The nanobody covers a surface of a YbaK/EbsC family protein made up of several loops, a short stretch of strand and an acidic helix. The site offers exposed backbone, a few hydrophobic side chains and several carboxylates.

Target sequence: MSLEKAKTMSFLVDGEPILILTEGTAKVDNRKYKDLFHVKAKMIPFGEVEEYIGHAPGGVCPFGIKEGITVYLDESLKRFETVYPAAGNDHSAVRLTIAELEDVAGACGWIDVCKEILL

Starting nanobody: EVQLVESGGGLVKPGGSLRLSCAASGFTVSSALMAWFRQAPGKEREFVSAITPSGSTQYVDSVKGRFTISRDNAKNSLYLQMNSLRAEDTAVYYCAAYVRPLRSYGTIGYWGQGTLVTVSS

Predicted structure:
Amino acid sequence: MSLEKAKTMSFLVDGEPILILTEGTAKVDNRKYKDLFHVKAKMIPFGEVEEYIGHAPGGVCPFGIKEGITVYLDESLKRFETVYPAAGNDHSAVRLTIAELEDVAGACGWIDVCKEILL
Amino acid sequence: EVQLVESGGGLVKPGGSLRLSCAASGFTVSSALMAWFRQAPGKEREFVSAITPSGSTQYVDSVKGRFTISRDNAKNSLYLQMNSLRAEDTAVYYCAAYVRPLRSYGTIGYWGQGTLVTVSS
Repeated sequence: MSLEKAKTMSFLVDGEPILILTEGTAKVDNRKYKDLFHVKAKMIPFGEVEEYIGHAPGGVCPFGIKEGITVYLDESLKRFETVYPAAGNDHSAVRLTIAELEDVAGACGWIDVCKEILL
Repeated sequence: EVQLVESGGGLVKPGGSLRLSCAASGFTVSSALMAWFRQAPGKEREFVSAITPSGSTQYVDSVKGRFTISRDNAKNSLYLQMNSLRAEDTAVYYCAAYVRPLRSYGTIGYWGQGTLVTVSS
């Protein structure tokens, strides 16, 4: 069984924090991102992540976050089981199917902002 | 008001068993991602087990085959059956709930106060 670790990336869109959950090796496609959000991708600065999200940079996940943060699921997740930090650190993880992830992450919806992965 | 109250901890010899309970109020356990964590002295809190709304379960490798997470929706409670206990299982065990808010995204994390499990000869 090939498990892919998911990653949670944090961005500012017009000064407001969002989370985008992607497959762990996926890279943001700046054109797709800008087409969707109408701004260039701007990650939350490393030293500010905890203030915006409620988790330290190495533990960002959709669980137990501050209010007012929009959470998106990226299409890169759809072919894999996903493993997330459950306690805001990289030592505690919960394995979720895509259906479970949709149920428990509190996501706004699915987006497509990552580069395609070579087969 | 969301509340989680753990019980069932205690002193037990290696090889013994304990059953932890977590009584929840303010939300329905079957609607949330429910989990057990533990924290040994001087260590970070670590994941032990989780159960999803659909009933899927996960365990940290060190407890697989020995611990079983379950819930009772009628009693709105979460359980952890711990068998074949070892000294390294000694920790404060915490019940956690990740509850979807009505008006926003993500989940809000709630924690109980913990129940102490000591495994000693």

Nothing here is measured: all structures and effects on binding are computed predictions. Numbering is sequential along each chain and follows no antibody scheme. At the start, binder CDR2 lies against target R95, E100 and D103, while CDR3 spans the target loops around G64 and G106. Each mutant is made from the working design, the best one up to that point, and compared with it.

The predicted effect on affinity of S54R with Q58N, both in CDR2, is beneficial. Binder S54 only grazes target E100, whereas R54 lies along A99 and E100 and forms a salt bridge with D103, a plausible match for the acidic helix. Binder N58 keeps the hydrogen bond to the target R95 backbone and adds contact with V94. Binder T52 gains a hydrogen bond to target E100, while binder F37 and A50 lose packing. Neither change is tested alone, and both enter the working design.

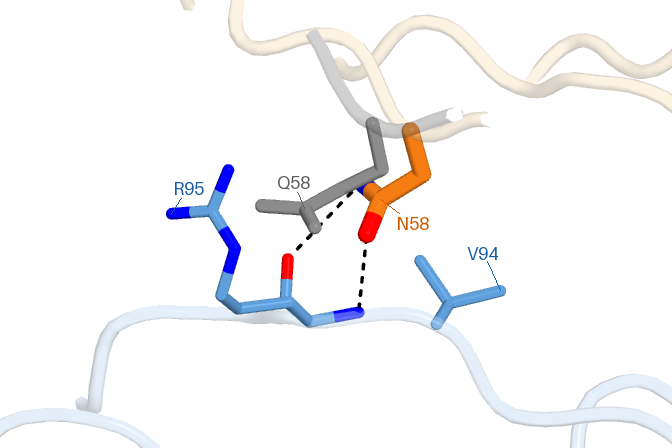
Q58N beside target V94 and R95, with the old side chain in gray, the new one in orange and target residues in blue. Only one of the repeated predictions is pictured each time, with dashes for its possible hydrogen bonds; only those that persist from model to model count as bonds in the text.

The expectation is that S104P, in CDR3, greatly weakens binding. Binder S104 has no stable target contact to lose, yet the mutant cannot be placed reliably on the target. Proline restricts the backbone and removes an amide hydrogen, so it may disturb the shape of the loop. Serine stays.

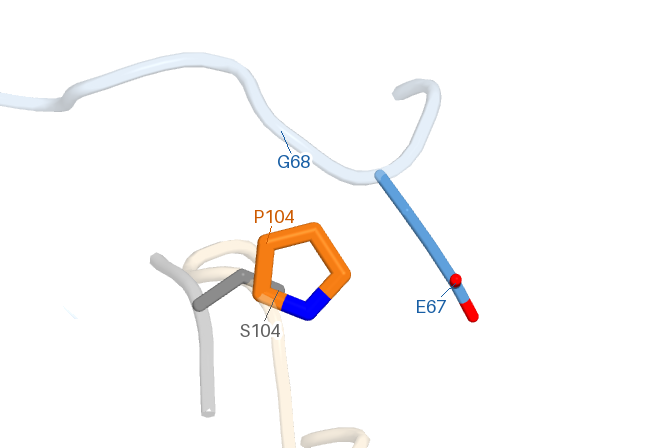
S104P with target E67 and G68.

For the CDR3 mutant Y105R/T107M, the modelled strength of binding shrinks sharply. Binder Y105 rests against target T70, G106, A107 and C108. Binder T107 pairs its backbone with target P62, G64 and I65, and its hydroxyl also bonds to the backbone of that loop. Methionine lacks this hydroxyl and arginine replaces a ring with a charge, so either could explain why no dependable complex emerges. Neither is kept.

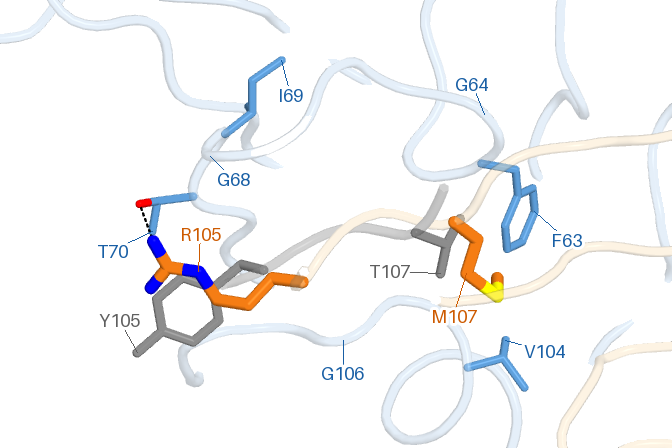
Y105R and T107M with target F63, G64, T70, G106 and nearby residues.

There is reason to expect that S56D in CDR2 with T107I in CDR3 makes binding much weaker. Binder S56 hydrogen-bonds to target E100, which would probably repel an aspartate. Isoleucine retains the branching of binder T107 but not its hydroxyl. The mutant's placement is uncertain, so both explanations are inferences, and the working design stands.

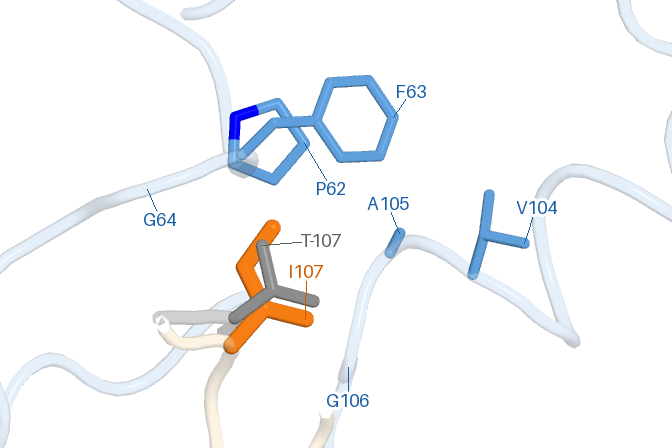
T107I laid onto the earlier design's pose, near target P62, F63, G64 and V104 to G106.

The computed effect on affinity of P101R, in CDR3, is strongly beneficial. Binder P101 makes no lasting contact, but R101 hydrogen-bonds to the backbone of target I65 and lies against E67. A long, positive hydrogen-bond donor appears well suited to a loop that presents backbone carbonyls beside a glutamate. Binder R100 also gains contact with target V104, while binder I108 loses its packing against target E67. R101 joins the working design.

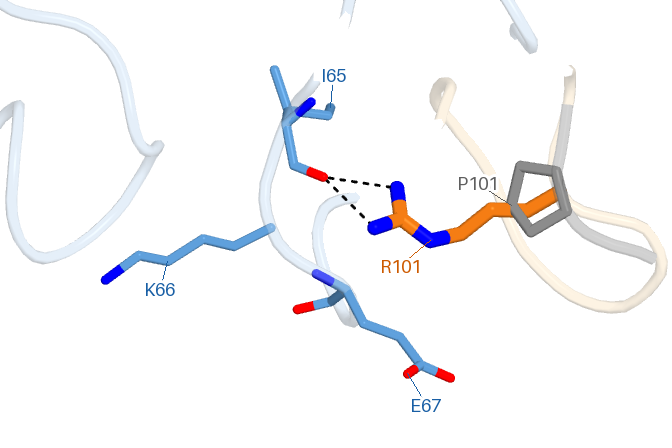
P101R with target I65, K66 and E67.

The prediction is that S56R, R101P and I108R together weaken binding severely. The reversion gives up the arginine that reaches target I65 and E67, and is probably costly in itself. The other changes put long, charged side chains where binder S56 bonds to target E100 and binder I108 skims target G64. No trustworthy complex is found, and all three are dropped.

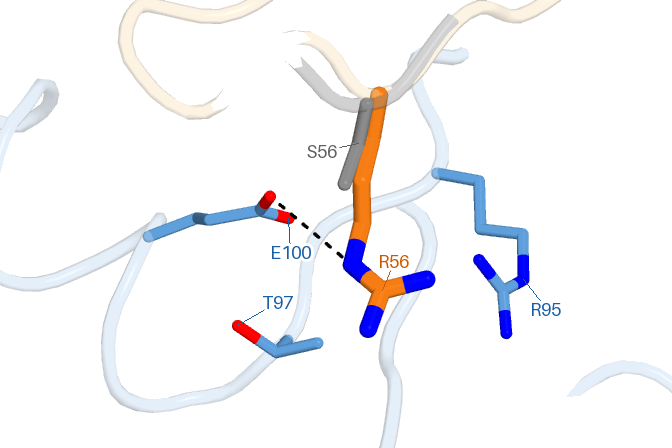
S56R with target R95, T97 and E100.

For the N58S/Y105G/T107V mutant, predicted binding strength falls steeply. In the working design, binder N58 touches target V94 and R95, and binder Y105 covers target T70, A107 and C108. Smaller residues would likely forfeit that packing, while valine copies the shape of binder T107 without its hydroxyl. The bound arrangement is unresolved, and the mutant is set aside.

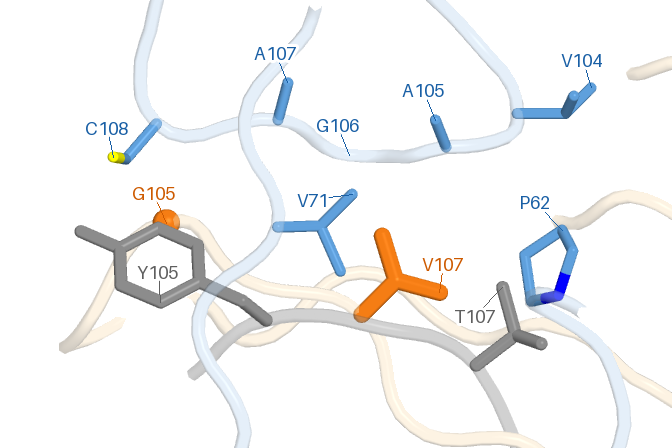
Y105G and T107V with target P62, V71 and V104 to C108.

R54S with R101G can be expected to make binding far weaker. These changes remove the arginine paired with target D103 and the one lying on target E67, and the nanobody no longer finds a clear position. Lost charge complementarity is a reasonable explanation, though glycine may also loosen CDR3. Both arginines are retained.

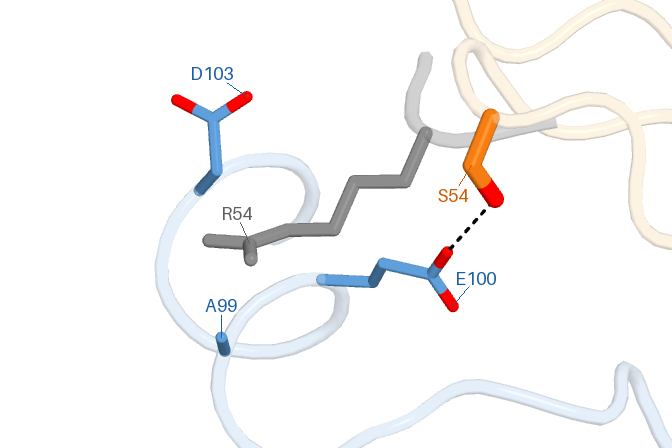
R54S with target A99, E100 and D103.

The modelled effect on affinity of Y105I, T107D and I108V, all in CDR3, is highly detrimental. The binder gives up the ring that meets target T70, A107 and C108. Aspartate, unlike threonine, has no side-chain hydrogen to donate to the target backbone at P62 or G64. Binder I108 has little contact to lose, but without a credible complex the causes stay tentative. None of the changes is adopted.

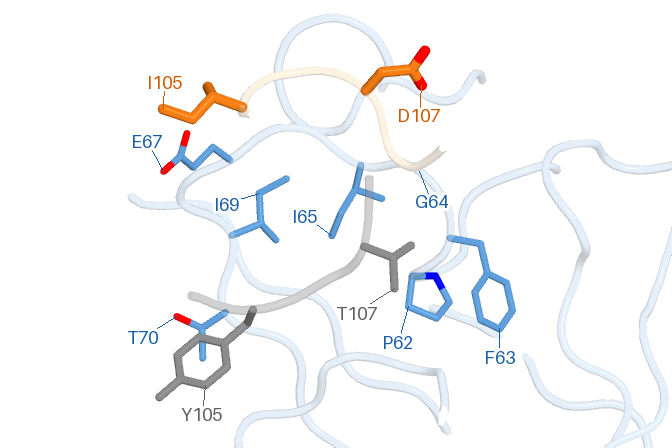
Y105I and T107D laid onto the earlier design's pose, near target P62 to I65, E67, I69 and T70.

The best estimate is that Y98W with G106H, again in CDR3, weakens binding greatly. Binder Y98 sits against target F63 and G64, and binder G106 pairs backbone to backbone with target G106. Both replacements are bulkier and may crowd these close approaches, although the mutant yields no reliable structure to confirm it. The working design is unchanged.

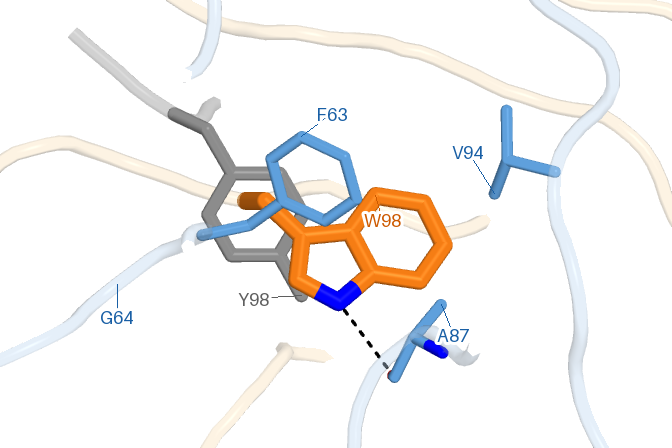
Y98W with target F63, G64, A87 and V94.

For the CDR3 mutant L102P/S104G/Y105M, the predicted strength of binding grows. Where binder S104 merely brushes target E67, G104 forms a backbone hydrogen bond with V71 in the target strand. Binder M105 trades the tyrosine's contacts for target G68 and I69 and bonds through its backbone to target G106. Binder R101 gains a bond to the target K66 backbone, while binder P102, like the leucine, makes no steady contact. The changes may jointly reshape the loop for closer backbone pairing, and all three are carried forward.

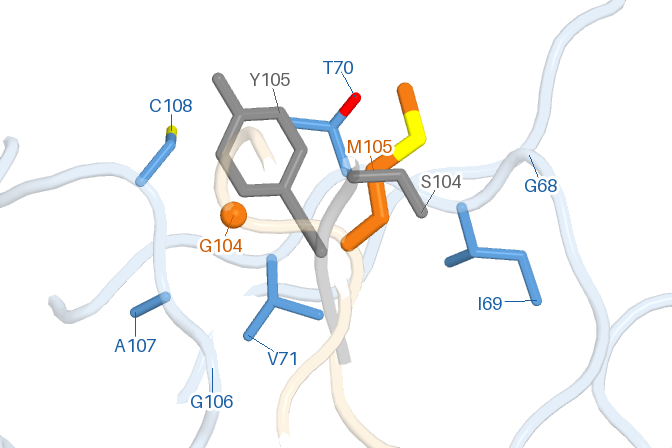
S104G and Y105M with target G68 to V71 and G106 to C108.

There are grounds to expect that R54S with R101N makes binding much weaker. Binder S54 hydrogen-bonds to target E100 but cannot replace the salt bridge to D103. Binder N101 scarcely reaches target E67 and loses the bonds to I65 and K66. Binder G104 also releases target V71, and binder M105 shifts from target G68 and I69 to T70 and C108. Short, neutral side chains seem poor substitutes, and the arginines stay.

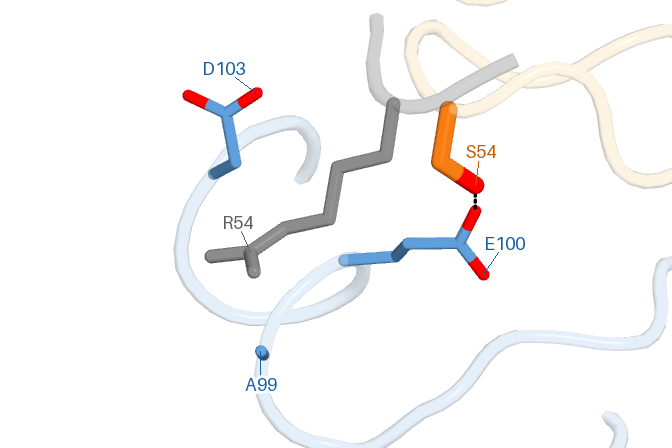
R54S beside the target helix residues A99, E100 and D103.

The expected effect on affinity of R101L alone is strongly detrimental. Leucine still leans on target E67, as binder I108 now does too, but the hydrogen bonds to the target I65 and K66 backbone disappear. This suggests that packing is not enough, and that arginine contributes through its hydrogen bonds, its charge or both. R101 is kept.

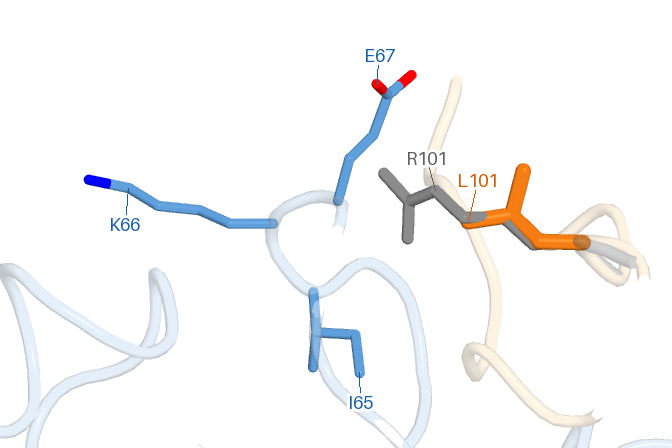
R101L with target I65, K66 and E67.

The forecast is that S56Y, T107I and I108K together weaken binding markedly. A large ring replaces the serine bonded to target E100, the hydroxyl serving target P62 and G64 is removed, and a charge arrives where binder I108 lightly meets target G64. Any of these could account for the lack of a well-defined complex, and the mutant is discarded.

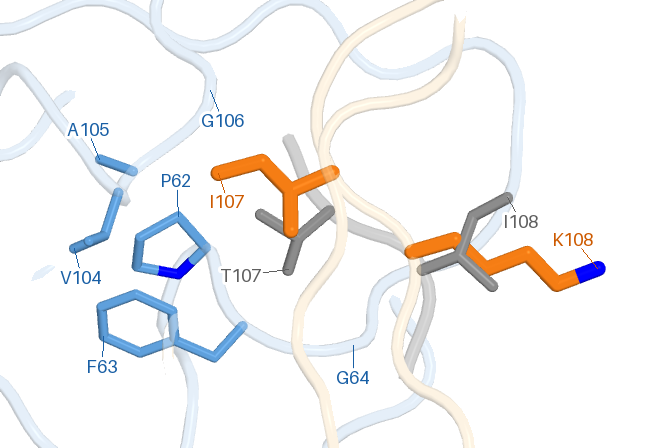
T107I and I108K laid onto the earlier design's pose, near target P62 to G64 and V104 to G106.

For the CDR3 mutant P102F, computed binding strength drops sharply. Neither residue holds a contact with the target, so direct interactions do not explain the result. Nearby, binder G104 loses its bond to target V71, binder R100 loses contact with target G106, and binder M105 leaves target G68 for T70, V71 and C108. An indirect effect on loop shape is plausible. P102 remains.

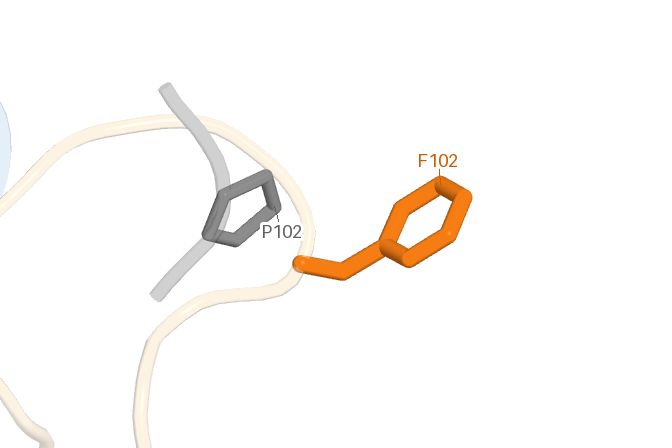
P102F with the old binder laid onto the new pose and no target residue close enough to draw.

One can expect R54K, S56I and G104M together to make binding far weaker. Lysine keeps the charge facing target D103 but alters the geometry, and isoleucine cannot reproduce the serine's hydrogen bond to target E100. Methionine may disfavor the conformation in which binder G104 pairs with target V71. With no settled placement to inspect, these remain guesses, and the changes are not retained.

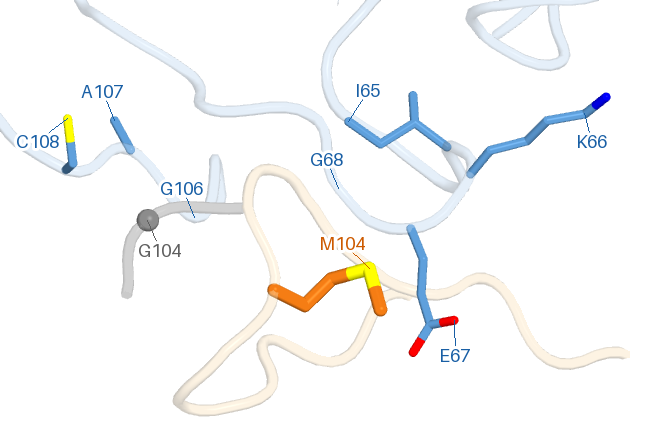
G104M laid onto the earlier design's pose, near target I65 to G68 and G106 to C108.

The predicted effect on affinity of R54S, R101G and M105Y is severely detrimental. The arginines that engage target D103 and the I65 to E67 loop are removed, and tyrosine replaces the methionine lying on target G68 and I69. No convincing complex results. The same two arginine changes also fare badly in an earlier background, so the tyrosine need not be responsible. The mutant is not taken forward.

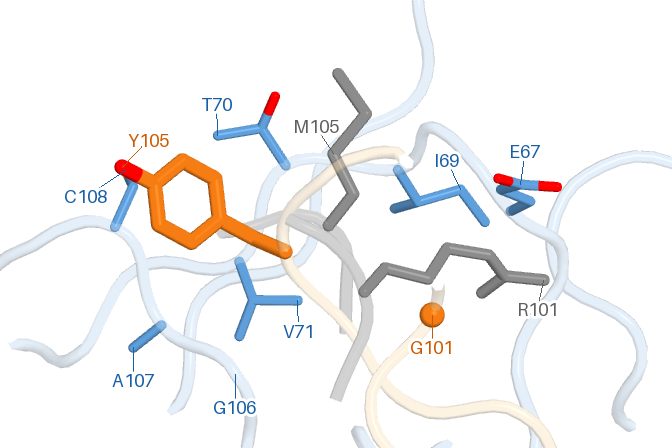
R101G and M105Y with target E67, I69 to V71 and G106 to C108.

The best design overall carries S54R, Q58N, P101R, L102P, S104G and Y105M. It is predicted to bind far better than the starting nanobody, and its interface is modelled with confidence.

Final sequence: EVQLVESGGGLVKPGGSLRLSCAASGFTVSSALMAWFRQAPGKEREFVSAITPRGSTNYVDSVKGRFTISRDNAKNSLYLQMNSLRAEDTAVYYCAAYVRRPRGMGTIGYWGQGTLVTVSS

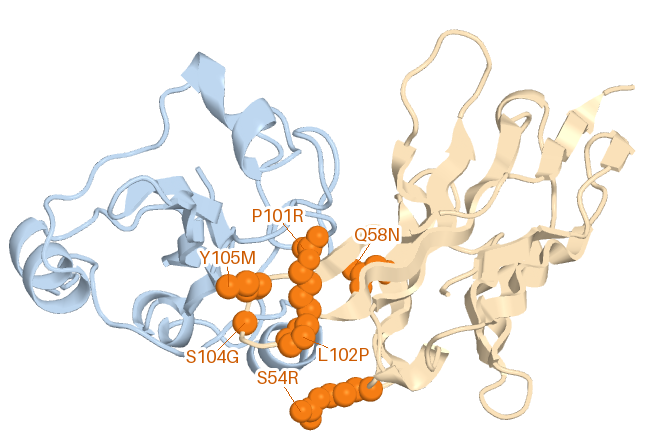
The whole final complex, with the target in pale blue, the binder in pale orange and side chains that differ from the start as orange spheres.

The predictions favor a binder that meets this target's acidic patches with arginine and its exposed backbone with hydrogen bonds. The clearest case is binder R101, which engages target I65, K66 and E67 and far outperforms proline or leucine in single changes. At the helix, the favored arrangement has binder R54 paired with target D103 and the small hydroxyl residues T52 and S56 of the binder bonded to target E100, although R54 and S56 are only varied alongside other positions and T52 not at all. Binder N58 adjoins target V94 and R95, while binder L33, F47, P53 and Y98 supply packing around target F63, V94 and V104.

In CDR3, the predictions favor P102, G104 and M105 as a set, followed by G106 and T107, so that the binder backbone pairs with target V71, G106 and the P62 to I65 loop. Binder R100 adds a bond to the target D103 backbone. The predictions disfavor phenylalanine at binder position 102, proline at 104 and the loss of R101. Every mutant that replaces binder R54, S56, Y98, G106, T107 or I108 also fares much worse, always with other changes present, so preserving these residues, particularly the T107 hydroxyl, is a precaution inferred from combined results.